Substitutions in a nanobody against an IDEAL domain-containing protein

The target is an IDEAL domain-containing protein from Bacillaceae, or possibly one domain of it, and the binder is a 118-residue nanobody. Every structure and binding effect here is a prediction model's presumably sensible guess, not a measurement.

Target sequence: MQAEHFKIKGMEQQFVEFRYMEYNILLTRFEKIRVESSSEEARFLYFIYIFRKENKVVGKNQDKQTFNIICFNRVYHTYNEFMQNIDAILSEYILDEEELWKCLKLAKKLNPDYIRKLMNKE

Starting design: QVQLQESGGGLVQAGGSLRLSCAASGTTFSSYNFGWYRQAPGKERELVAGINTNGNTNYADSVKSRFTISRDNAKNTVYLQMNSLKPEDTAVYYCAAITFRGGFRRYWGQGTQVTVSS

Predicted structure:
């Protein structure tokens, strides 16, 4: 009995972080725990989360805390749908061409075929 | 083809304020993102403030809380309110219109000089 696929408890997370100006951009693929269907829609979720950090003084002691202010988030069910949408979304936040292309290049690491090939080295 | 004209630059003492304007023509203004960039002599042009089509704004650390970008879609104009100016803010300020459709496109204004004396 051989494991053809690396699965763990809960959703397996693969992610990319990118920062541009005040924006923090998190691009994530979650793999659902064992699903009988082989369809990508049944196995994966793709997430874009864009936020900025804000420091606020809170509590009785006037302590500084950092909060994430959500600027944009969206979930997609296939890699192709994800990649077809994120260029327009990211172009609203990344106003430098070289930085936009860097971020999109990093997003390609979320391709499930890419990761499976690397882990199998086939 | 979009055309951009900046105005409102000049000489100001440290601690003072200026408001820059960027009038846009030849385009559908509301469909563009805009940025204010600056370039000091011998330095690379840098984005200091951006505003997207949804009105979300973003600032460089060096100007955060002192500068405010805004847009008026009815007047096809982008503004940069600059308060608490420092000599380090001395630069040519450029407005840019930015869009993405199959490729990144950025259109520049001619620039306006801001000089902050100590």
């Amino acid at each position: 009995m051989q494991a053809e696929h690396f699965k763990i408890k809960g959703m397996e997370q693969q992610f990319v972080e990118f920062r541009y100006m005040e924006y923090n951009i998190l691009l994530t693929r979650f793999e659902k725990i064992r699903v009988e269907s082989s369809s990508e829609e049944a196995r994966f979720l793709y997430f874009i989360y864009i936020f900025r950090k804000e420091n606020k003084v809170v509590g009785k002691n006037q302590d500084k805390q950092t909060f994430n202010i959500i600027c944009f988030n969206r979930v997609y069910h296939t890699y192709n749908e994800f990649m077809q949408n994120i260029d327009a979304i990211l172009s609203e936040y990344i106003l430098d061409e070289e930085e936009l292309w860097k971020c999109l290049k990093l997003a390609k690491k979320l391709n499930p075929d890419y990761i499976r090939k690397l882990m199998n080295k086939e | 083809q979009v055309q951009l004209q900046e105005s409102g630059g000049g000489l100001v003492q440290a601690g003072g304020s200026l408001r820059l304007s960027c009038a846009a023509s030849g385009t559908t203004f509301s469909s563009y993102n805009f940025g204010w960039y600056r370039q000091a002599p011998g330095k690379e042009r840098e984005l200091v403030a951006g505003i997207n089509t949804n009105g979300n704004t973003n600032y460089a650390d060096s100007v955060k809380s002192r500068f405010t970008i805004s847009r008026d879609n009815a007047k096809n104009t982008v503004y940069l309110q600059m308060n608490s100016l420092k000599p380090e803010d001395t630069a040519v300020y450029y407005c840019a219109a930015i869009t993405f459709r199959g490729g990144f496109r950025r259109y520049w204004g001619q620039g306006t000089q801001v000089t902050v004396s100590s």

Numbering runs sequentially along each chain, with no antibody scheme. The nanobody sits across two stretches of the target, Y20 to Y23 and D87 to W101, the second containing helices joined by a short loop at I94 to D96. CDR2 meets target M21 to Y23, E92 and Y93, while CDR3 covers the loop and its flanking helices. Target L95 is contacted by binder N33, Y37, L47, I98, F104 and R106, and binder K64 forms a salt bridge with target E22. This design begins as the current lead.

Round 1 tests N54S in CDR2, where the asparagine only grazes target E92. The substitution is predicted to be neutral, and N54 stays. Serine is equally marginal, which suggests that neither side chain contributes much.

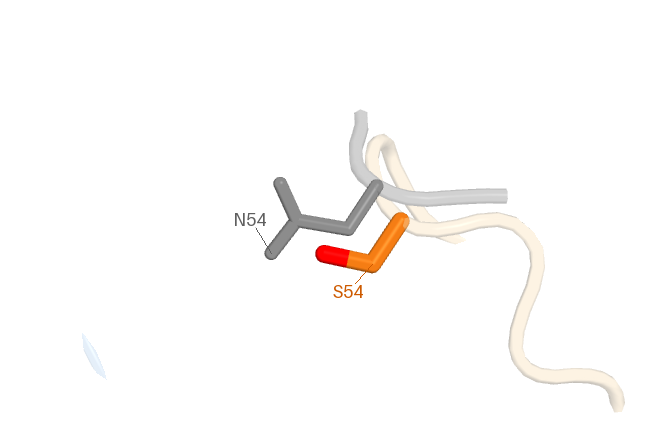
N54S, with the old side chain gray and the new one orange; target residues, blue in the close-ups, are too distant to be drawn here. Each close-up shows one of several predicted models, with close polar atoms joined by dashes; the text goes by what most predictions agree on, which may be fewer bonds.

Round 2 makes N58L in CDR2, replacing an asparagine that rests against target M21 and Y23. The variant scores about level with the current lead and is not kept. Leucine touches all of target Y20 to Y23, while binder F100 loses target D87. The broader local contact brings no evident benefit.

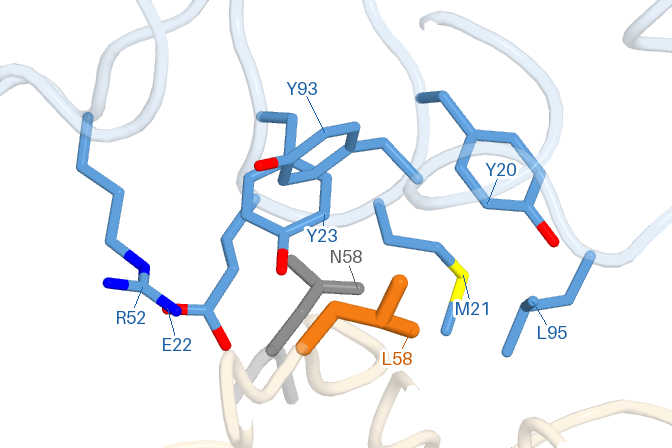
N58L beside target Y20 to Y23, R52, Y93 and L95.

Round 3 introduces R106K in CDR3. The arginine hydrogen-bonds to the backbone of target L95. The variant is expected to be a far stronger binder and becomes the current lead. Lysine keeps that bond and adds a salt bridge with target D96, while binder Y37 moves its hydrogen bond from the L95 backbone to D96. Both side chains are positive, so the gain probably comes from geometry, with lysine's compact amine better placed to serve both partners.

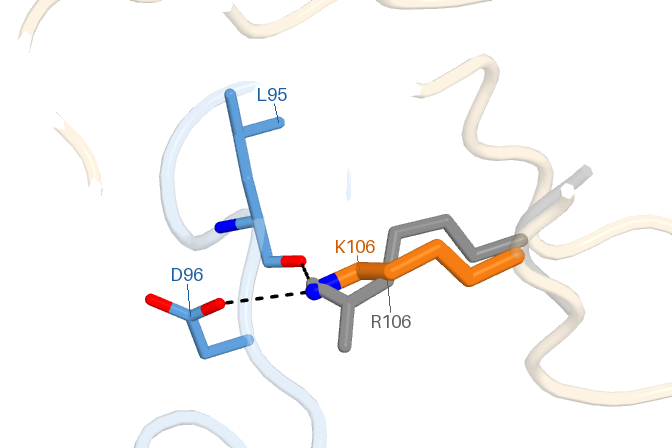
R106K with target L95 and D96.

Round 4 tries I98Q in CDR3, where isoleucine lies against target L95. This is expected to hurt badly, and I98 stays. The model cannot place the variant reliably, so there are no new contacts to read. A polar amide is plausibly a poor partner for the hydrophobic leucine.

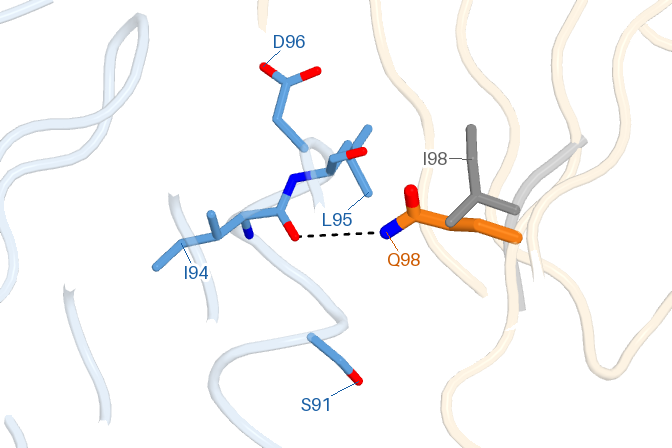
I98Q with target S91, I94, L95 and D96.

Round 5 tests G50T in CDR2, at a glycine that just brushes target L95. It scores far below the current lead and is dropped. Threonine presses on L95, but binder L47 loses its own contact there, and the hydrogen bonds from binder N33 to the target S91 backbone and from binder Y37 to target D96 disappear. The added side chain seems to crowd the space around L95.

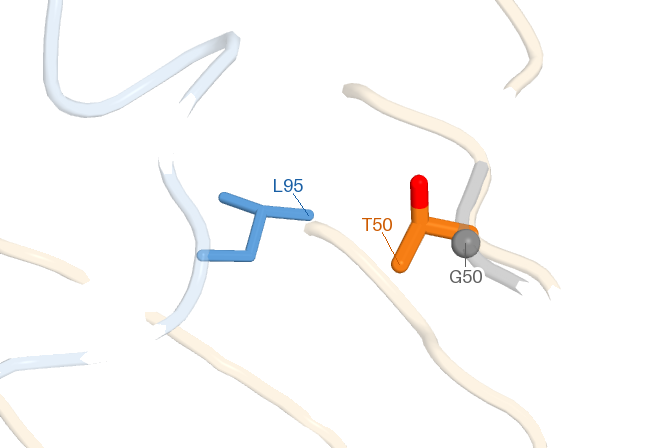
G50T next to target L95.

Round 6 makes G50D at the same glycine on the fringe of target L95. It is predicted to be deleterious, though less so than threonine, and G50 stays. Aspartate also meets L95, and binder N33, Y37 and L47 lose the same contacts. Matching losses from a neutral and a charged side chain point to lack of room as the shared problem.

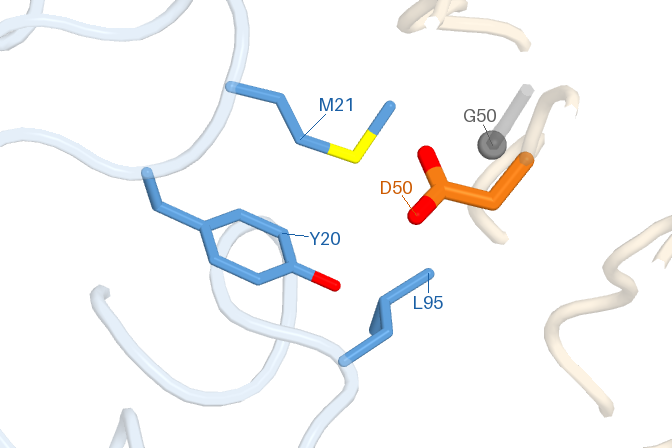
G50D with target Y20, M21 and L95.

Round 7 tries N58I. In the current lead, the asparagine hydrogen-bonds to the backbone of target Y20 and E22 and leans on E22 and Y23. Predicted binding is essentially unchanged, so the lead stands. Isoleucine contacts target Y20, M21 and Y23, perhaps making up in nonpolar contact what it gives up in hydrogen bonds.

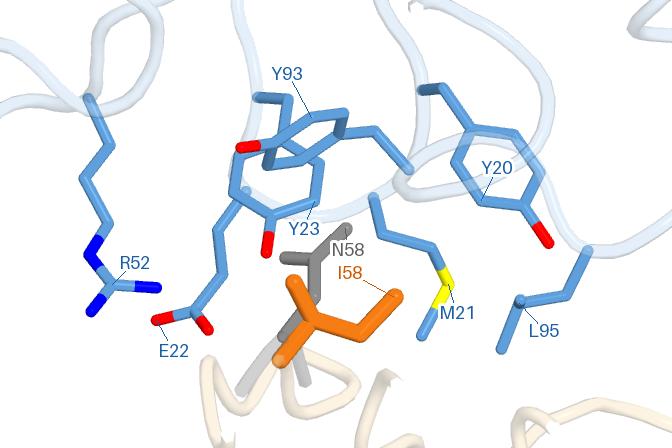
N58I with target Y20 to Y23, R52, Y93 and L95.

Round 8 introduces F104T in CDR3, where the ring lies across target L95, D96 and E97. By the model, the variant is less likely to bind, and it is set aside. Threonine contacts only E97, to which it hydrogen-bonds. Binder F100 leaves target D87 for L95 and E97, binder Y37 loses its bond to D96, and binder K106 loses its bond to the L95 backbone. The large ring probably helps hold this whole region in position.

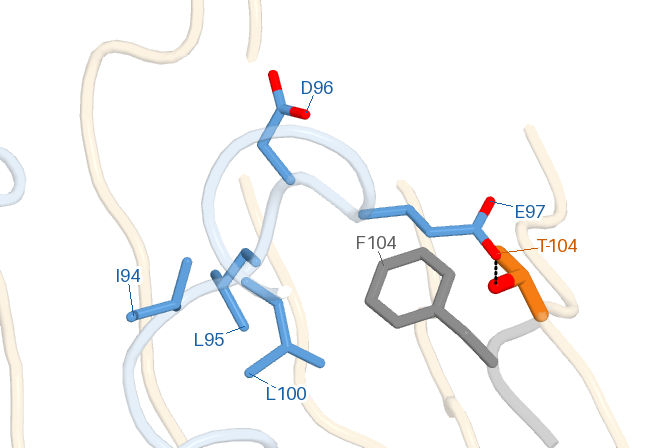
F104T with target I94 to E97 and L100.

Round 9 tests N52H in CDR2. The asparagine sits against target E92 and hydrogen-bonds to its backbone. A far weaker binder is expected, so N52 stays. No dependable bound arrangement emerges, leaving the cause uncertain, though the ring may be too bulky for this spot.

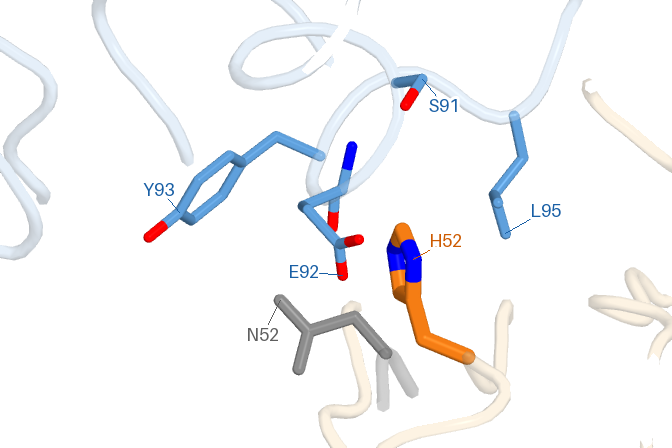
N52H with target S91, E92, Y93 and L95.

Round 10 makes F100L in CDR3, where phenylalanine touches target D87, S91 and L100. The variant scores on a par with the current lead and is not adopted. Leucine keeps D87 and S91 and gives up target L100, so a smaller hydrophobic side chain appears sufficient against this helix.

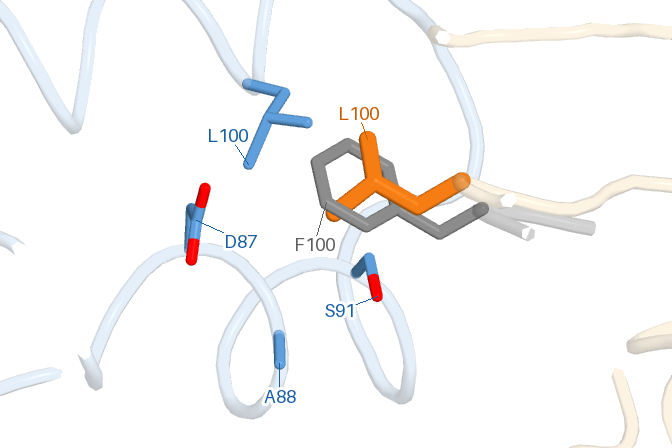
F100L with target D87, A88, S91 and L100.

Round 11 tries N33H in CDR1. The asparagine hydrogen-bonds to the backbone of target S91 and nestles against E92 and L95. The substitution is predicted to be strongly deleterious and is discarded. Histidine still meets E92 and L95 but lacks the bond to S91. Either the missing bond or the ring's bulk could be responsible, and this round cannot separate them.

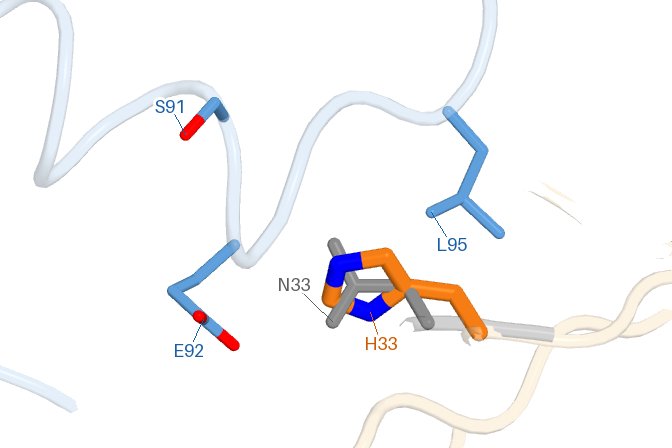
N33H with target S91, E92 and L95.

Round 12 tests N58R, at the asparagine that bonds to the target Y20 and E22 backbone and touches E22 and Y23. The model finds binding much less likely, and the lead is unchanged. It offers no trustworthy placement of the variant. Since leucine and isoleucine are tolerated, arginine's length or charge is the likelier problem, even with acidic E22 nearby.

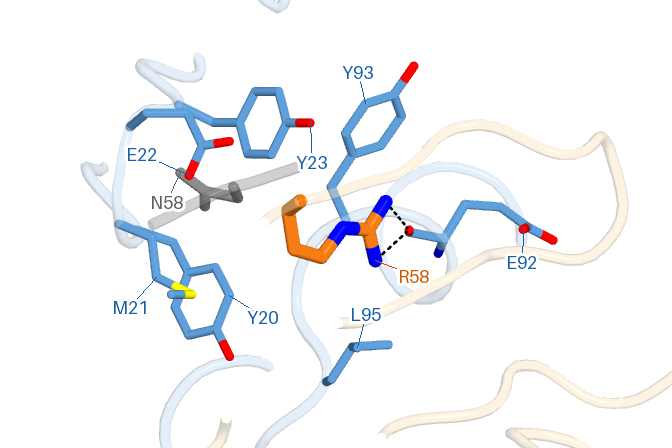
N58R with target Y20 to Y23, E92, Y93 and L95.

Round 13 introduces T99I in CDR3, at a threonine with no consistent target contact. The substitution is expected to help, and it joins R106K in the current lead. Isoleucine makes no consistent contact either, but binder F100 now reaches target A88 and binder F104 reaches target L100. The effect looks indirect, possibly through the shape of CDR3 and how it presents those rings.

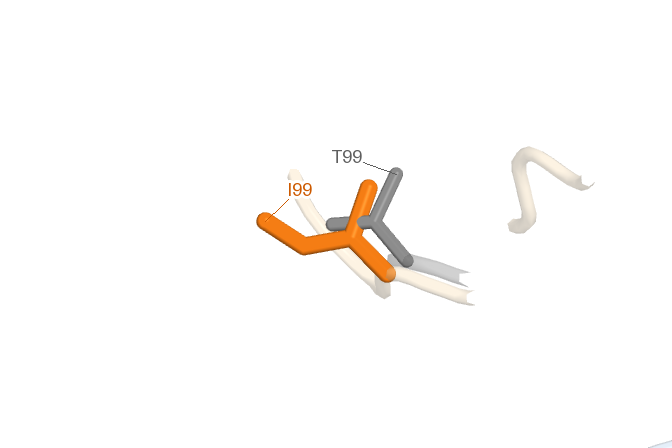
T99I, with no target residue near enough to be drawn.

Round 14 makes N58L on the updated lead, where the asparagine touches target M21, E22 and Y23 and bonds to the E22 backbone. The prediction is neutral, and N58 stays. Leucine rests on M21 and Y23, the backbone of binder T57 gains a hydrogen bond to Y23, and binder K64 no longer lies against E22. These exchanges apparently cancel.

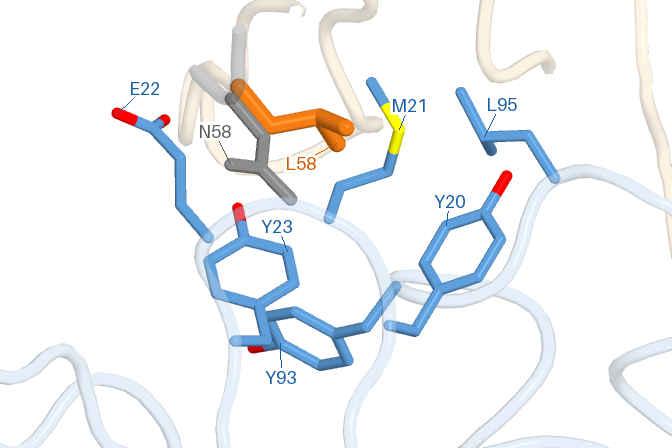
N58L with target Y20 to Y23, Y93 and L95.

Round 15 tries N33T, replacing the asparagine that bonds to the target S91 backbone and touches E92 and L95. The variant scores above the current lead and takes its place, carrying T99I and R106K along. Threonine keeps E92 and L95 without the S91 bond, so histidine's trouble is more likely its size or shape.

CDR2 also adjusts. Binder N52 switches its hydrogen bond from the target E92 backbone to Y93, binder N58 switches from the target E22 backbone to Y23, and binder N56 gains contact with target C71. In CDR3, F100 loses target L100. The benefit may come from this resettling as well as from threonine's compact fit.

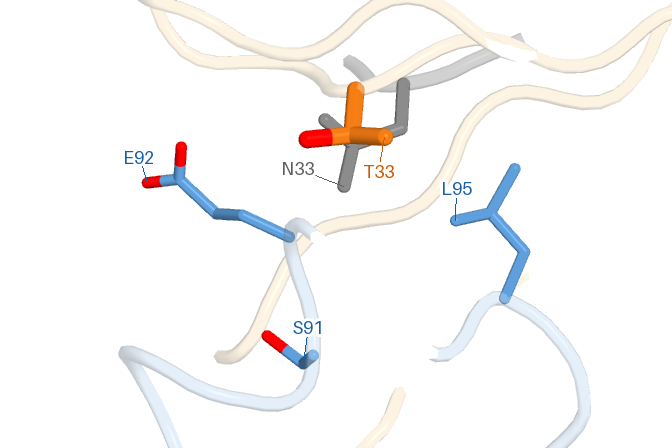
N33T with target S91, E92 and L95.

Round 16 tests N52R, where the asparagine now touches target E92 and hydrogen-bonds to Y93. This is expected to hurt severely and is not kept. As with histidine, the model settles on no reliable complex. Both results suggest a site with little room for a larger residue, even one that could pair with E92's charge.

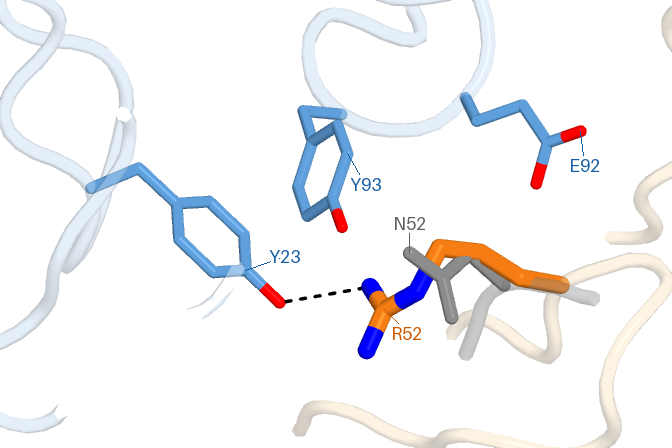
N52R with target Y23, E92 and Y93.

Round 17 makes F104H. The phenylalanine now spans target S91, L95, D96, E97 and L100. The variant is expected to be a much weaker binder, so F104 stays. Histidine retains only target L100. Binder N56 trades target C71 and Y93 for I70, the binder T57 backbone bonds to target R52, and binder N58 loses its bond to target Y23. Taken with threonine, this suggests that the patch needs a broad hydrophobic face, which a smaller, polar ring does not supply.

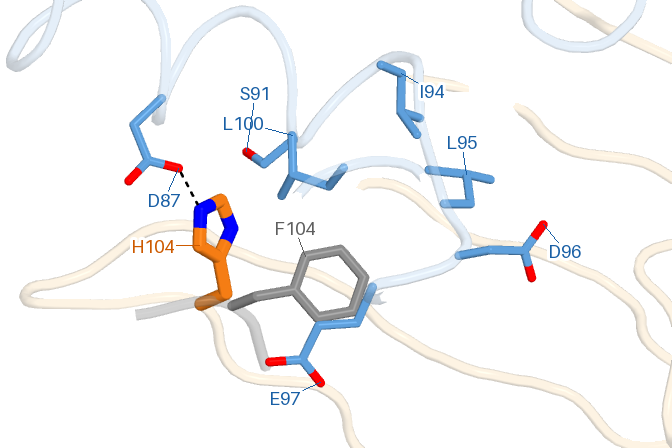
F104H with target D87, S91, I94 to E97 and L100.

Round 18 introduces F100G, removing a ring that lies on target D87, A88 and S91. It scores below the current lead and is dropped. Glycine makes only a backbone hydrogen bond to S91, and binder N58 shifts its bond from target Y23 back to the E22 backbone. Given that leucine is tolerated, the cost probably lies in lost side-chain packing or a more flexible CDR3.

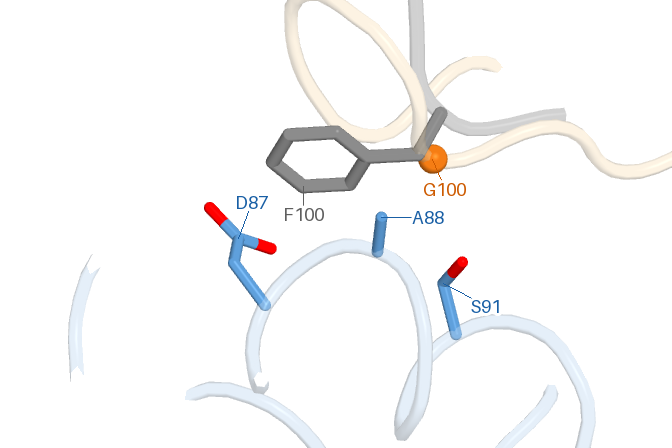
F100G with target D87, A88 and S91.

The best design overall carries N33T, T99I and R106K. It is expected to be a far stronger binder than the starting design, and its interface is predicted with confidence.

Final design: QVQLQESGGGLVQAGGSLRLSCAASGTTFSSYTFGWYRQAPGKERELVAGINTNGNTNYADSVKSRFTISRDNAKNTVYLQMNSLKPEDTAVYYCAAIIFRGGFRKYWGQGTQVTVSS

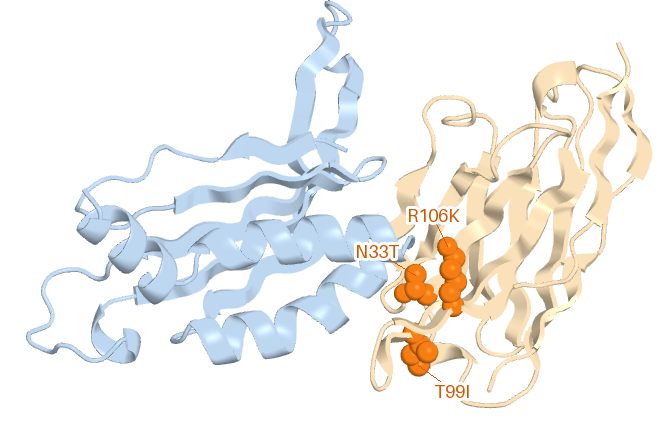
The whole final complex, with the target pale blue, the binder pale orange and the side chains of N33T, T99I and R106K as orange spheres.

The predictions favor a binder that surrounds target L95 without crowding it. Binder T33, L47, I98 and F104 all touch that leucine, with hydrophobic side chains preferred at 98 and 104, compact threonine at 33, and glycine leaving room at 50. Beside them, lysine is favored over arginine at binder 106, where it joins binder Y37 in engaging both the target L95 backbone and D96. Binder 52 does best with its small, polar asparagine against target E92 and Y93. Binder 100 accepts phenylalanine or leucine against target D87 and S91, and isoleucine at binder 99 seems to support CDR3 indirectly. Along target M21 to Y23, binder 58 takes asparagine, leucine or isoleucine about equally. On the binder, the predictions argue against adding a side chain at 50, placing polar residues at 98 or 104, stripping 100 to glycine, and using histidine at 33 or 52 or arginine at 52 or 58.